A minibinder against a DUF5680 domain-containing protein

The surface this binder covers is a mostly helical stretch of a DUF5680 domain-containing protein from a Chloroflexota bacterium, with a strand running alongside. The binder, 82 residues long, lays the face of a beta sheet and its adjoining loops across it. Every structure and every effect on binding described here is a computed estimate, and none has been measured.

Target sequence: MMQLPIPEIELSRFLVEAKNATYASGTDQYSVPAALPASHQLEYQQGDLSYKDIYFGGLAFIGVETVYFSGKPIWGMSYYGTVLPGSGETQLAGMPPFLKAALRELPREAPYRGPESFQQGDYRYANEIHGQFSQFHGTEIIYHKEQAIYQLHYSGGVIR

Starting binder: MEFELLDVNIFSKDKIVNFVFRSKKTGKVYAFNFELKKNGKVSVYLEDVLEGEEVPITEEFLEAYEDLYEEYKEIKEKEFEN

Modelled complex:
């Protein structure tokens, strides 16, 4: 059984830093040429740790985040997210900046997506988190005026 | 060439303003997202809402923003009077 080559708290700190860096940028500063056709890829590196996120789609999207230590994958998370039926254009228009704001509040003890709850204006974010850093899954939902407009499922853990 | 203001979302905690508008020519819905960063600089990002993709900010869109902002100010001035 392969153990993490670094403490979980250091990996968690790196994940928070990497996700904030990619969501803190106002441009494609961390965007790189993608390894797969018709995908988008983001990368962030500090020392021996690197973070890569590759995804496809827009209103419905699928992707994978991976953390590498000295070139070897050690942790990952897959996700599928989609806007929900019945969502109006103006409801969806405010969702990306709201989601960005919610994801900036990701908890260090569970740095997968956003916090268990977060709200600004008419938008509310909820994240049901299950499992542990080594093996986890969950569901995030965004509501607008208490109508569910977006949902994402995720799962992941250590890679060995 | 002509745009209609649909909504303005203000996320005060994160200092983000979201201007939602439609092209009357094409019917497409866009959103300008403005964020005041901690260093005092404003970042801007334009999205095609139904494609879920960032689009380049051309002069046409910058001119659209100027018109939409004036319309927003008029709406807020009228609300303040009441």
């Amino acid at each position: 059984m392969m153990q993490l080559p670094i403490p979980e708290i250091e990996l968690s700190r790196f994940l928070v830093e990497a996700k904030n860096a990619t969501y803190a940028s106002g441009t494609d500063q961390y965007s790189v040429p993608a390894a797969l056709p018709a995908s988008h890829q983001l990368e962030y590196q500090q020392g021996d740790l690197s973070y890569k996120d590759i995804y496809f789609g827009g209103l419905a999207f699928i992707g994978v985040e991976t953390v590498y230590f000295s070139g070897k994958p050690i942790w990952g998370m897959s996700y599928y997210g989609t806007v929900l039926p019945g969502s109006g254009e103006t409801q969806l228009a405010g969702m990306p900046p709201f989601l960005k704001a919610a994801l900036r509040e990701l908890p260090r003890e569970a740095p997968y997506r956003g916090p268990e709850s977060f709200q600004q204006g008419d938008y509310r974010y909820a994240n049901e988190i299950h499992g542990q850093f080594s093996q986890f899954h969950g569901t995030e939902i965004i509501y607008h005026k208490e109508q569910a407009i977006y949902q994402l499922h995720y799962s992941g853990g250590v890679i060995r | 060439m002509e745009f209609e203001l649909l909504d303005v979302n203000i996320f005060s905690k994160d200092k983000i303003v979201n201007f939602v508008f439609r092209s009357k020519k094409t019917g497409k819905v866009y959103a300008f997202n403005f964020e005041l960063k901690k260093n005092g600089k404003v970042s801007v990002y334009l999205e095609d809402v139904l494609e879920g993709e960032e689009v380049p900010i051309t002069e046409e869109f910058l001119e659209a923003y100027e018109d939409l902002y004036e319309e927003y100010k008029e709406i807020k001035e009228k609300e303040f009077e009441n």

The middle of the target patch is largely nonpolar, made of Thr90, Leu92, Ala93, Pro97 and Phe98. Glu89 lies at one end, Lys100 and Arg104 lie at the other, and the strand contributes Gln120 and Tyr123. Each step mutates the incumbent, the best design so far, and is judged against it.

The first step, I16E+K37H, is predicted to be neutral. The binder's Ile16 only grazes the target, whereas Glu16 lies against Pro97 and Lys100 and pairs with Arg104. His37 removes a positive charge near those basic target residues and hydrogen bonds to the backbone of Ala24. However, binder Asp14 loses its own salt bridge to Arg104, and Lys13 its backbone bond to Gln120. Gains and losses seem to cancel, and the starting design stays.

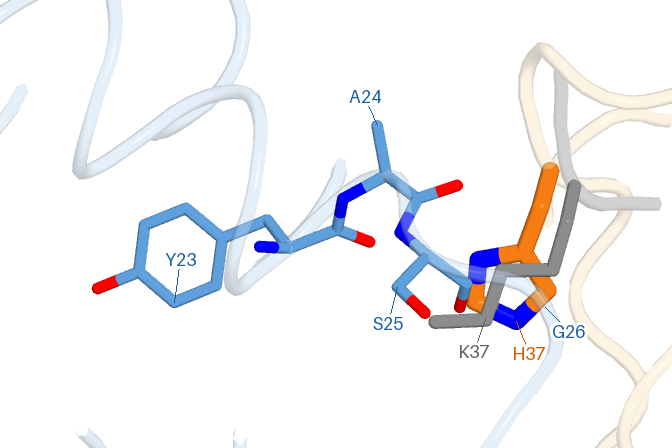
K37H beside target Ala24 and Ser25, with the old binder laid onto the new pose, the old side chain gray, the new one orange and target residues blue. Only one of the repeated predictions is pictured each time, with dashes for its possible hydrogen bonds; the text counts only contacts that most of the models share.

F11Y+V20Q is predicted to bind far worse. The variant cannot be placed reliably on the target. In the incumbent, Phe11 nestles among the target's Pro97, Phe98, Gln120 and Tyr123, while Val20 covers Thr90 and Ala93. Both mutations put polar groups into this packing, where they would probably shed water without finding a partner, and either could be responsible.

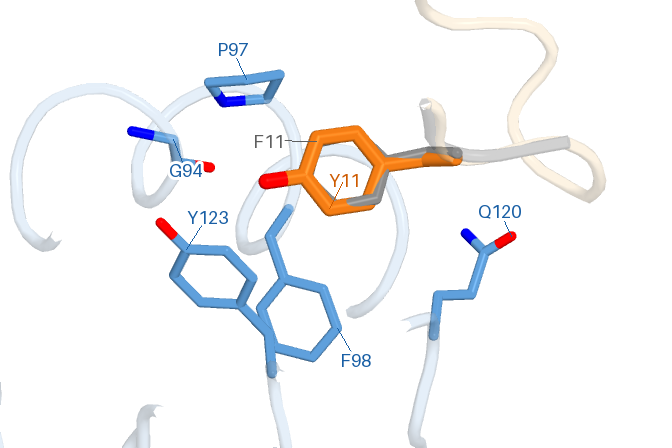
F11Y laid onto the earlier pose, among target Pro97, Phe98, Gln120 and Tyr123.

For D14L+L50Y, the predicted effect is strongly negative, and no dependable complex emerges. Leucine can make neither the salt bridge to target Arg104 nor the side-chain hydrogen bond to Gln120 available to Asp14. In another binder loop, tyrosine may be too bulky for the spot where Leu50 rests on target Glu89.

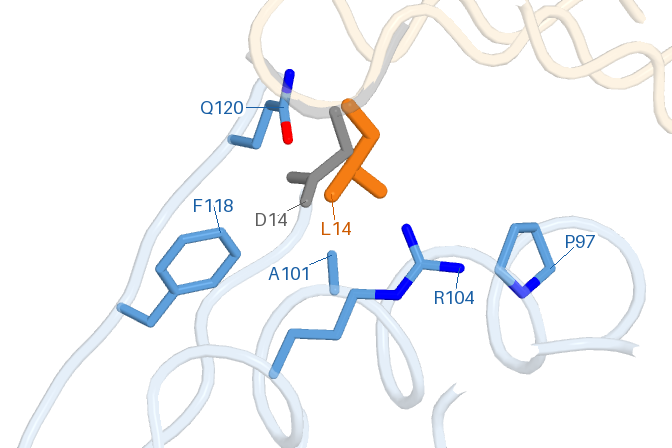
D14L near target Ala101, Arg104 and Gln120.

E35R+E51R is inferior by the score. Glu35, on the binder's third strand, forms salt bridges with the target's Lys100 and Arg104. Arg35 still touches Arg104, but now sets like charge against it, while Arg51 merely brushes target Leu59. Turning attraction into repulsion at position 35 is the likelier cause.

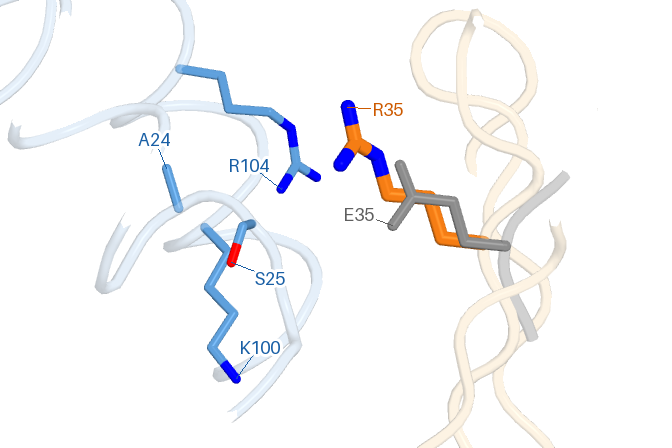
E35R facing target Lys100 and Arg104.

V8I+N33D is predicted to be beneficial and becomes the incumbent. The contacts do not explain why: binder position 8 has no lasting contact with either side chain, and Asp33 sits on target Pro97 as Asn33 did. Extra negative charge near the basic end of the patch may help, as may isoleucine's liking for a strand.

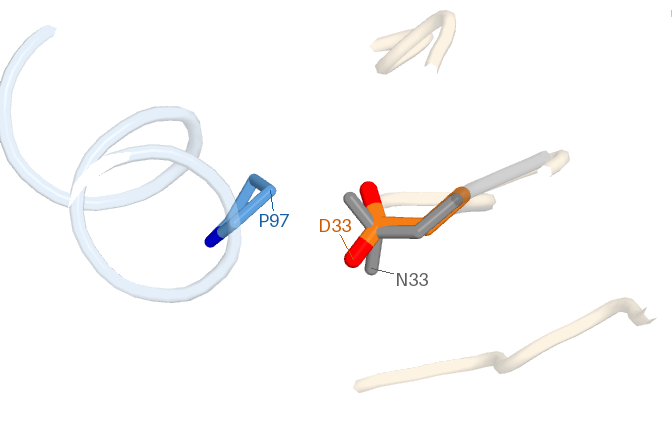
N33D against target Pro97.

With D14E+E47L, the design is predicted to bind worse. Leu47 gains packing on target Pro96, which Glu47 hardly reached. Glu14 keeps its contacts with Ala101 and Gln120 but misses Arg104, and the binder's Ser12 and Lys13 both lose backbone hydrogen bonds to Gln120. The longer side chain may shift the loop out of position.

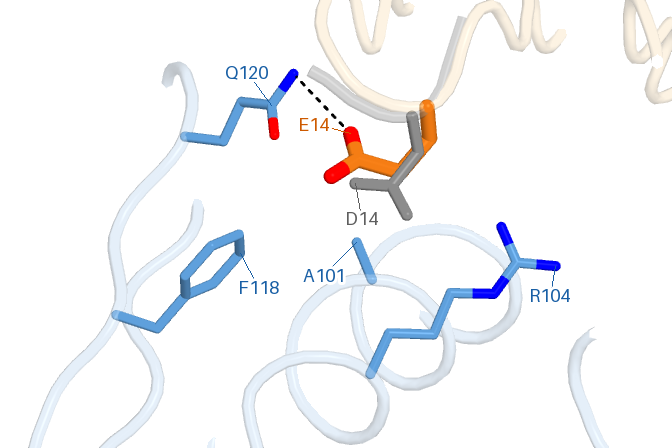
D14E with target Ala101, Arg104 and Gln120.

F11P+D33G is predicted to be severely deleterious, leaving the binding mode unresolved. The mutations remove the ring that sits between the target's helix and strand, along with another side chain covering Pro97. Proline and glycine are also poor strand formers, so the binder's sheet itself may suffer.

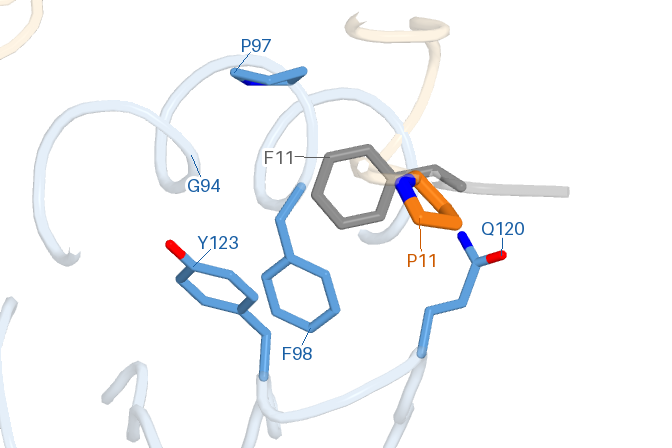
F11P laid onto the earlier pose, near target Pro97, Phe98 and Tyr123.

D7N+D14S+T58E is superior by the score, and all three mutations are carried forward. Ser14 gives up Ala101 and the Arg104 salt bridge, but bonds to target Gln120 through both backbone and side chain. Binder Lys13 gains a bond to the backbone of Gln119, though Ser12 loses its bond to Gln120. Asn7 settles more fully onto Thr90, Glu47 onto Pro96, and Glu58 makes no lasting contact. Credit cannot be divided, but the salt bridge from position 14 appears dispensable, and a small polar residue may let the loop fit the target strand better.

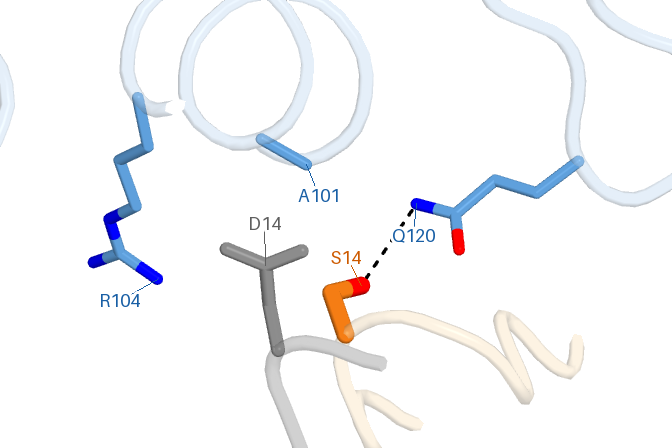
D14S with target Gln120, Ala101 and Arg104.

The predicted effect of N9Y+K37Y+G52I is sharply negative. There is no trustworthy complex to inspect. In the incumbent, Asn9 just reaches target Gly94 and Tyr123, Gly52 just reaches Leu59, and Lys37 lies near Arg104. Such light contacts need not mean spare room: the larger residues may collide with the target, and replacing glycine may strain the binder's backbone.

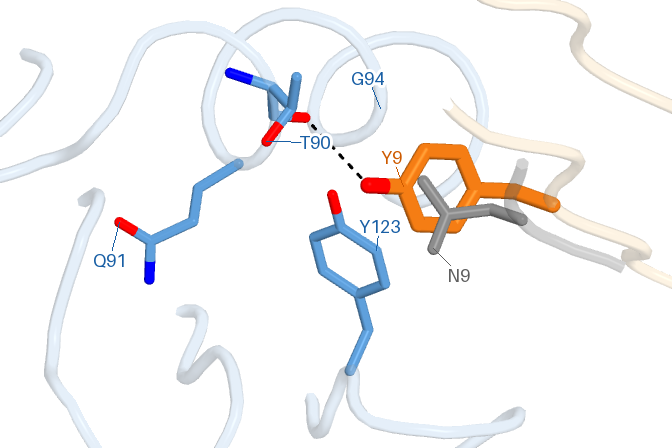
N9Y near target Thr90, Gly94 and Tyr123.

V20Y+A31Q+E35Y is far inferior by the score, with the binder's placement uncertain. Val20 and Ala31 both face target Ala93, where the sheet comes close to the helix, so tyrosine and glutamine could prop the surfaces apart. Tyr35 also forfeits the charge that pairs with Arg104.

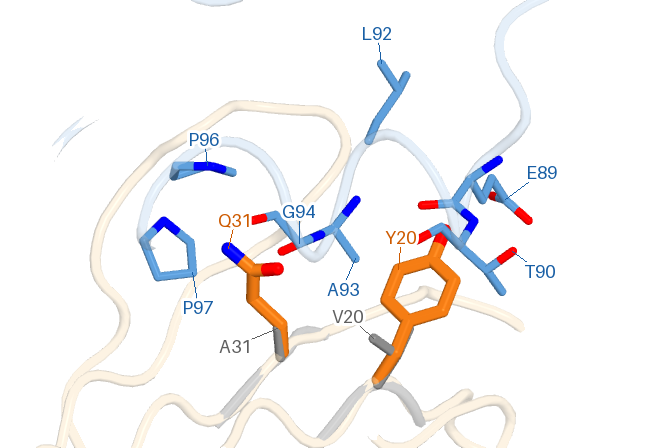
V20Y and A31Q laid onto the earlier pose, over target Thr90, Ala93 and Pro97.

K13S+V49W is predicted to bind much worse. Trp49 keeps valine's contacts with target Leu92 and Ala93 and adds Glu89. Ser13 still bonds to Gln120, but loses lysine's bond to the Gln119 backbone. Meanwhile binder Ser14 lets go of Gln120, and Leu6 comes off Thr90. The big ring may lever the binder out of its seat, or the loop may need Lys13; either way, added local contact comes with losses elsewhere.

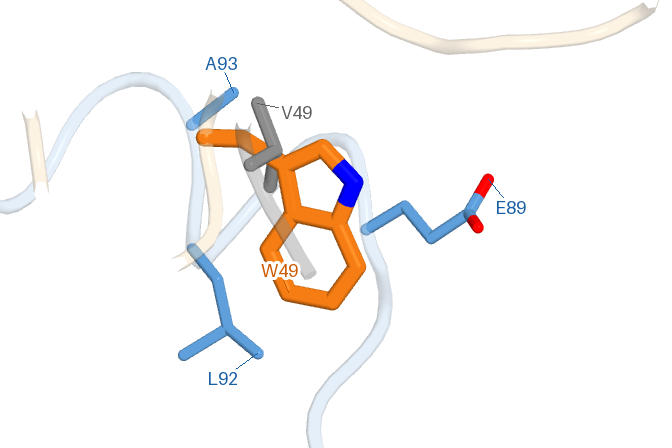
V49W against target Glu89, Leu92 and Ala93.

I16F+R22M+L50Q is predicted to be strongly deleterious, and yields no credible docked structure. Met22 cannot replace the salt bridge from Arg22 to target Glu89, and Gln50 makes another neighbour of Glu89 more polar. Phe16 brings a bulky ring to where isoleucine now rests on Pro97. Any of these could contribute.

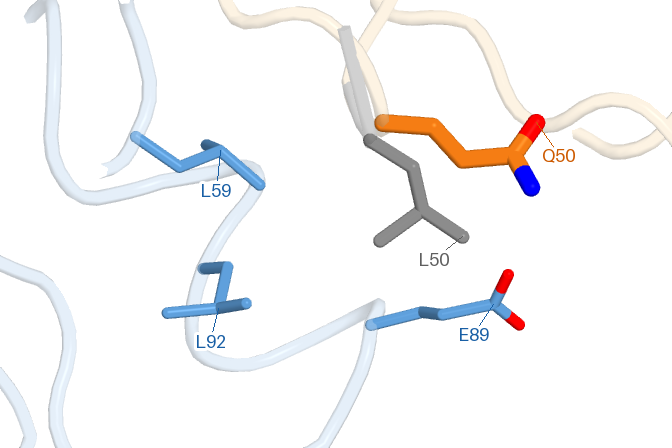
L50Q laid onto the earlier pose, near target Leu59, Glu89 and Leu92.

For E35S+K37Y, the predicted effect is negative. Ser35 loses the salt bridge to target Arg104 and finds nothing in its place, Tyr37 only skims Ser25, and binder Glu47 slips off Pro96. Removing the positive charge of Lys37 from beside Arg104 is not enough to compensate, which again suggests that the acid at position 35 is useful.

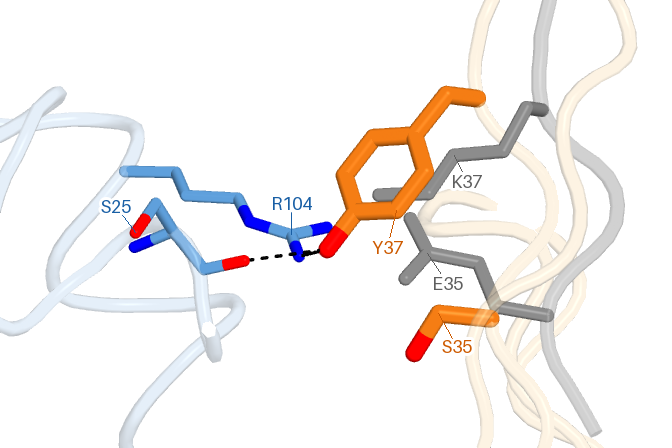
K37Y and E35S with target Ser25 and Arg104.

Y45T+L50M is predicted to bind better and takes over as the incumbent. Leu50 touches target Glu89, whereas Met50 reaches Leu92 as well. A flexible, unbranched nonpolar chain plausibly follows this edge of the helix more closely than leucine can. Position 45 has no lasting target contact before or after, although threonine could help through the binder's fourth strand.

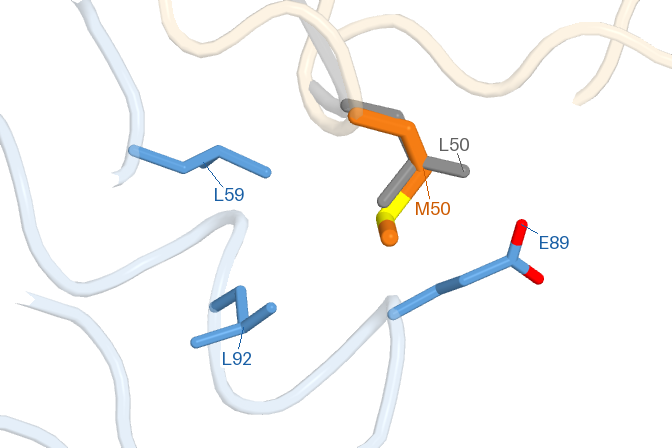
L50M beside target Leu59, Glu89 and Leu92.

S14G+K37N+S43K is inferior by the score. Lys43 makes a new salt bridge to target Asp28 and touches Gly26. But Gly14 loses serine's bonds to Gln120, binder Lys13 loses its bonds to Gln119 and Gln120, and only Ser12 regains one. Asn37 drops the bond that Lys37 now makes to the Ser25 backbone, and Ile16 leaves Pro97. A new ion pair at the rim apparently cannot pay for these losses.

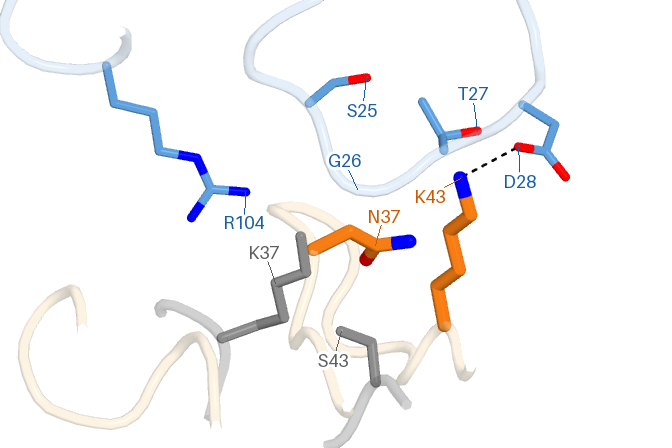
S43K and K37N near target Ser25, Gly26, Asp28 and Arg104.

F11L+M50F is predicted to be highly deleterious. The variant has no well-defined position on the target. Leucine is nonpolar, but lacks the broad, flat face that Phe11 offers to Pro97, Phe98 and Tyr123. Phe50 puts a rigid ring where methionine lies along Glu89 and Leu92, echoing the earlier tyrosine there, so the blame may belong to either site.

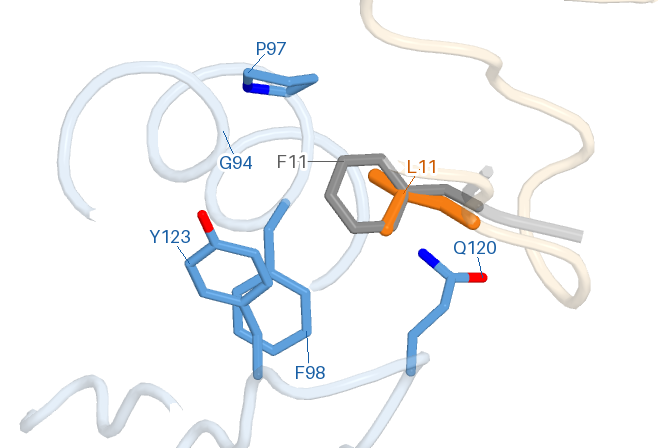
F11L laid onto the earlier pose, among target Pro97, Phe98, Gln120 and Tyr123.

K37P+E51R is predicted to bind far worse. Pro37 loses the hydrogen bond to the backbone of target Ser25, and Arg51 loses glutamate's faint contacts with Gly58 and Leu59. Those changes seem too small for so large a drop. Proline may distort the binder's third strand, which also carries Asp33 and Glu35, though E51R appeared in an earlier unfavorable pair too.

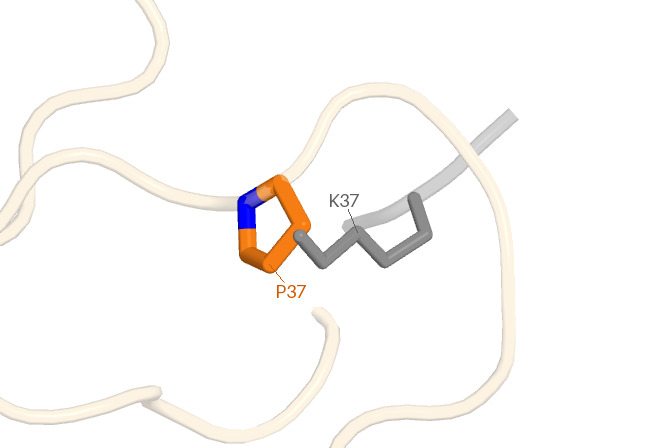
K37P with the old binder laid onto the new pose and no target residue close enough to draw.

R22K+D33E is far inferior by the score. Glu33 stays on target Pro97 and adds a salt bridge to Lys100, and binder Phe11 picks up Gly94. Lys22, however, fails to hold Glu89. Arginine's longer reach and forked guanidinium probably matter here, although a cost from the longer acid at position 33 cannot be excluded.

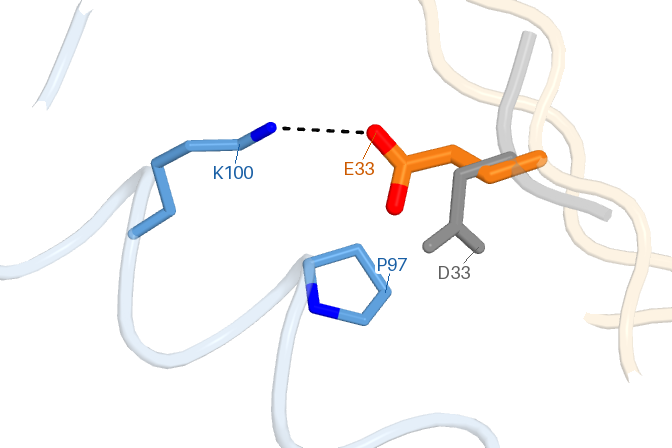
D33E with target Pro97 and Lys100.

The best design overall is the incumbent established by Y45T+L50M, which carries D7N+V8I+D14S+N33D+Y45T+L50M+T58E. It is far superior to the start by the score, and its interface is predicted with confidence.

Final binder: MEFELLNINIFSKSKIVNFVFRSKKTGKVYAFDFELKKNGKVSVTLEDVMEGEEVPIEEEFLEAYEDLYEEYKEIKEKEFEN

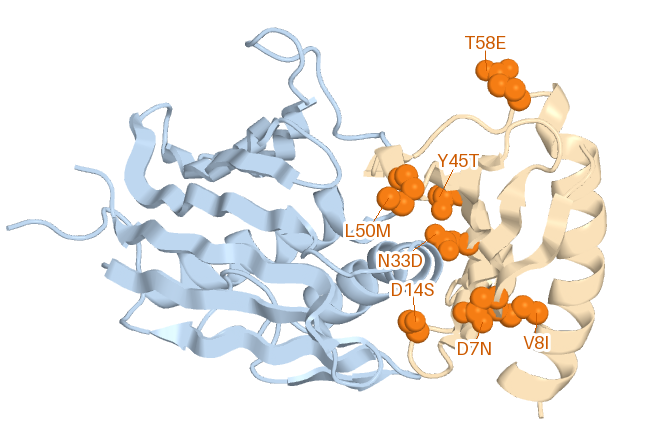
The final complex, with the target pale blue, the binder pale orange and side chains that differ from the start as orange spheres.

What the predictions favor on this target is a close-fitting nonpolar centre held by polar contacts at its edges, with the caution that no mutation was tested alone. In the centre, they favor the binder's Phe11 against target Pro97, Phe98 and Tyr123, and compact side chains such as Val20 and Val49 over Ala93. Leu6 covers Thr90, while Ile16, Asn18 and Asp33 surround Pro97, with Asn18 also bonding to the Ala93 backbone. Flexible Met50 suits Glu89 and Leu92.

At the edges, they favor arginine at binder position 22 for target Glu89 and glutamate at position 35 for Arg104. The loop bearing Lys13 and a small polar Ser14 should keep its hydrogen bonds to Gln119 and Gln120. The predictions argue against replacing Phe11, crowding positions 20, 49 or 50 with aromatic rings, reversing the charge at position 35, putting proline into the strands, or trading established contacts for a new salt bridge at the rim.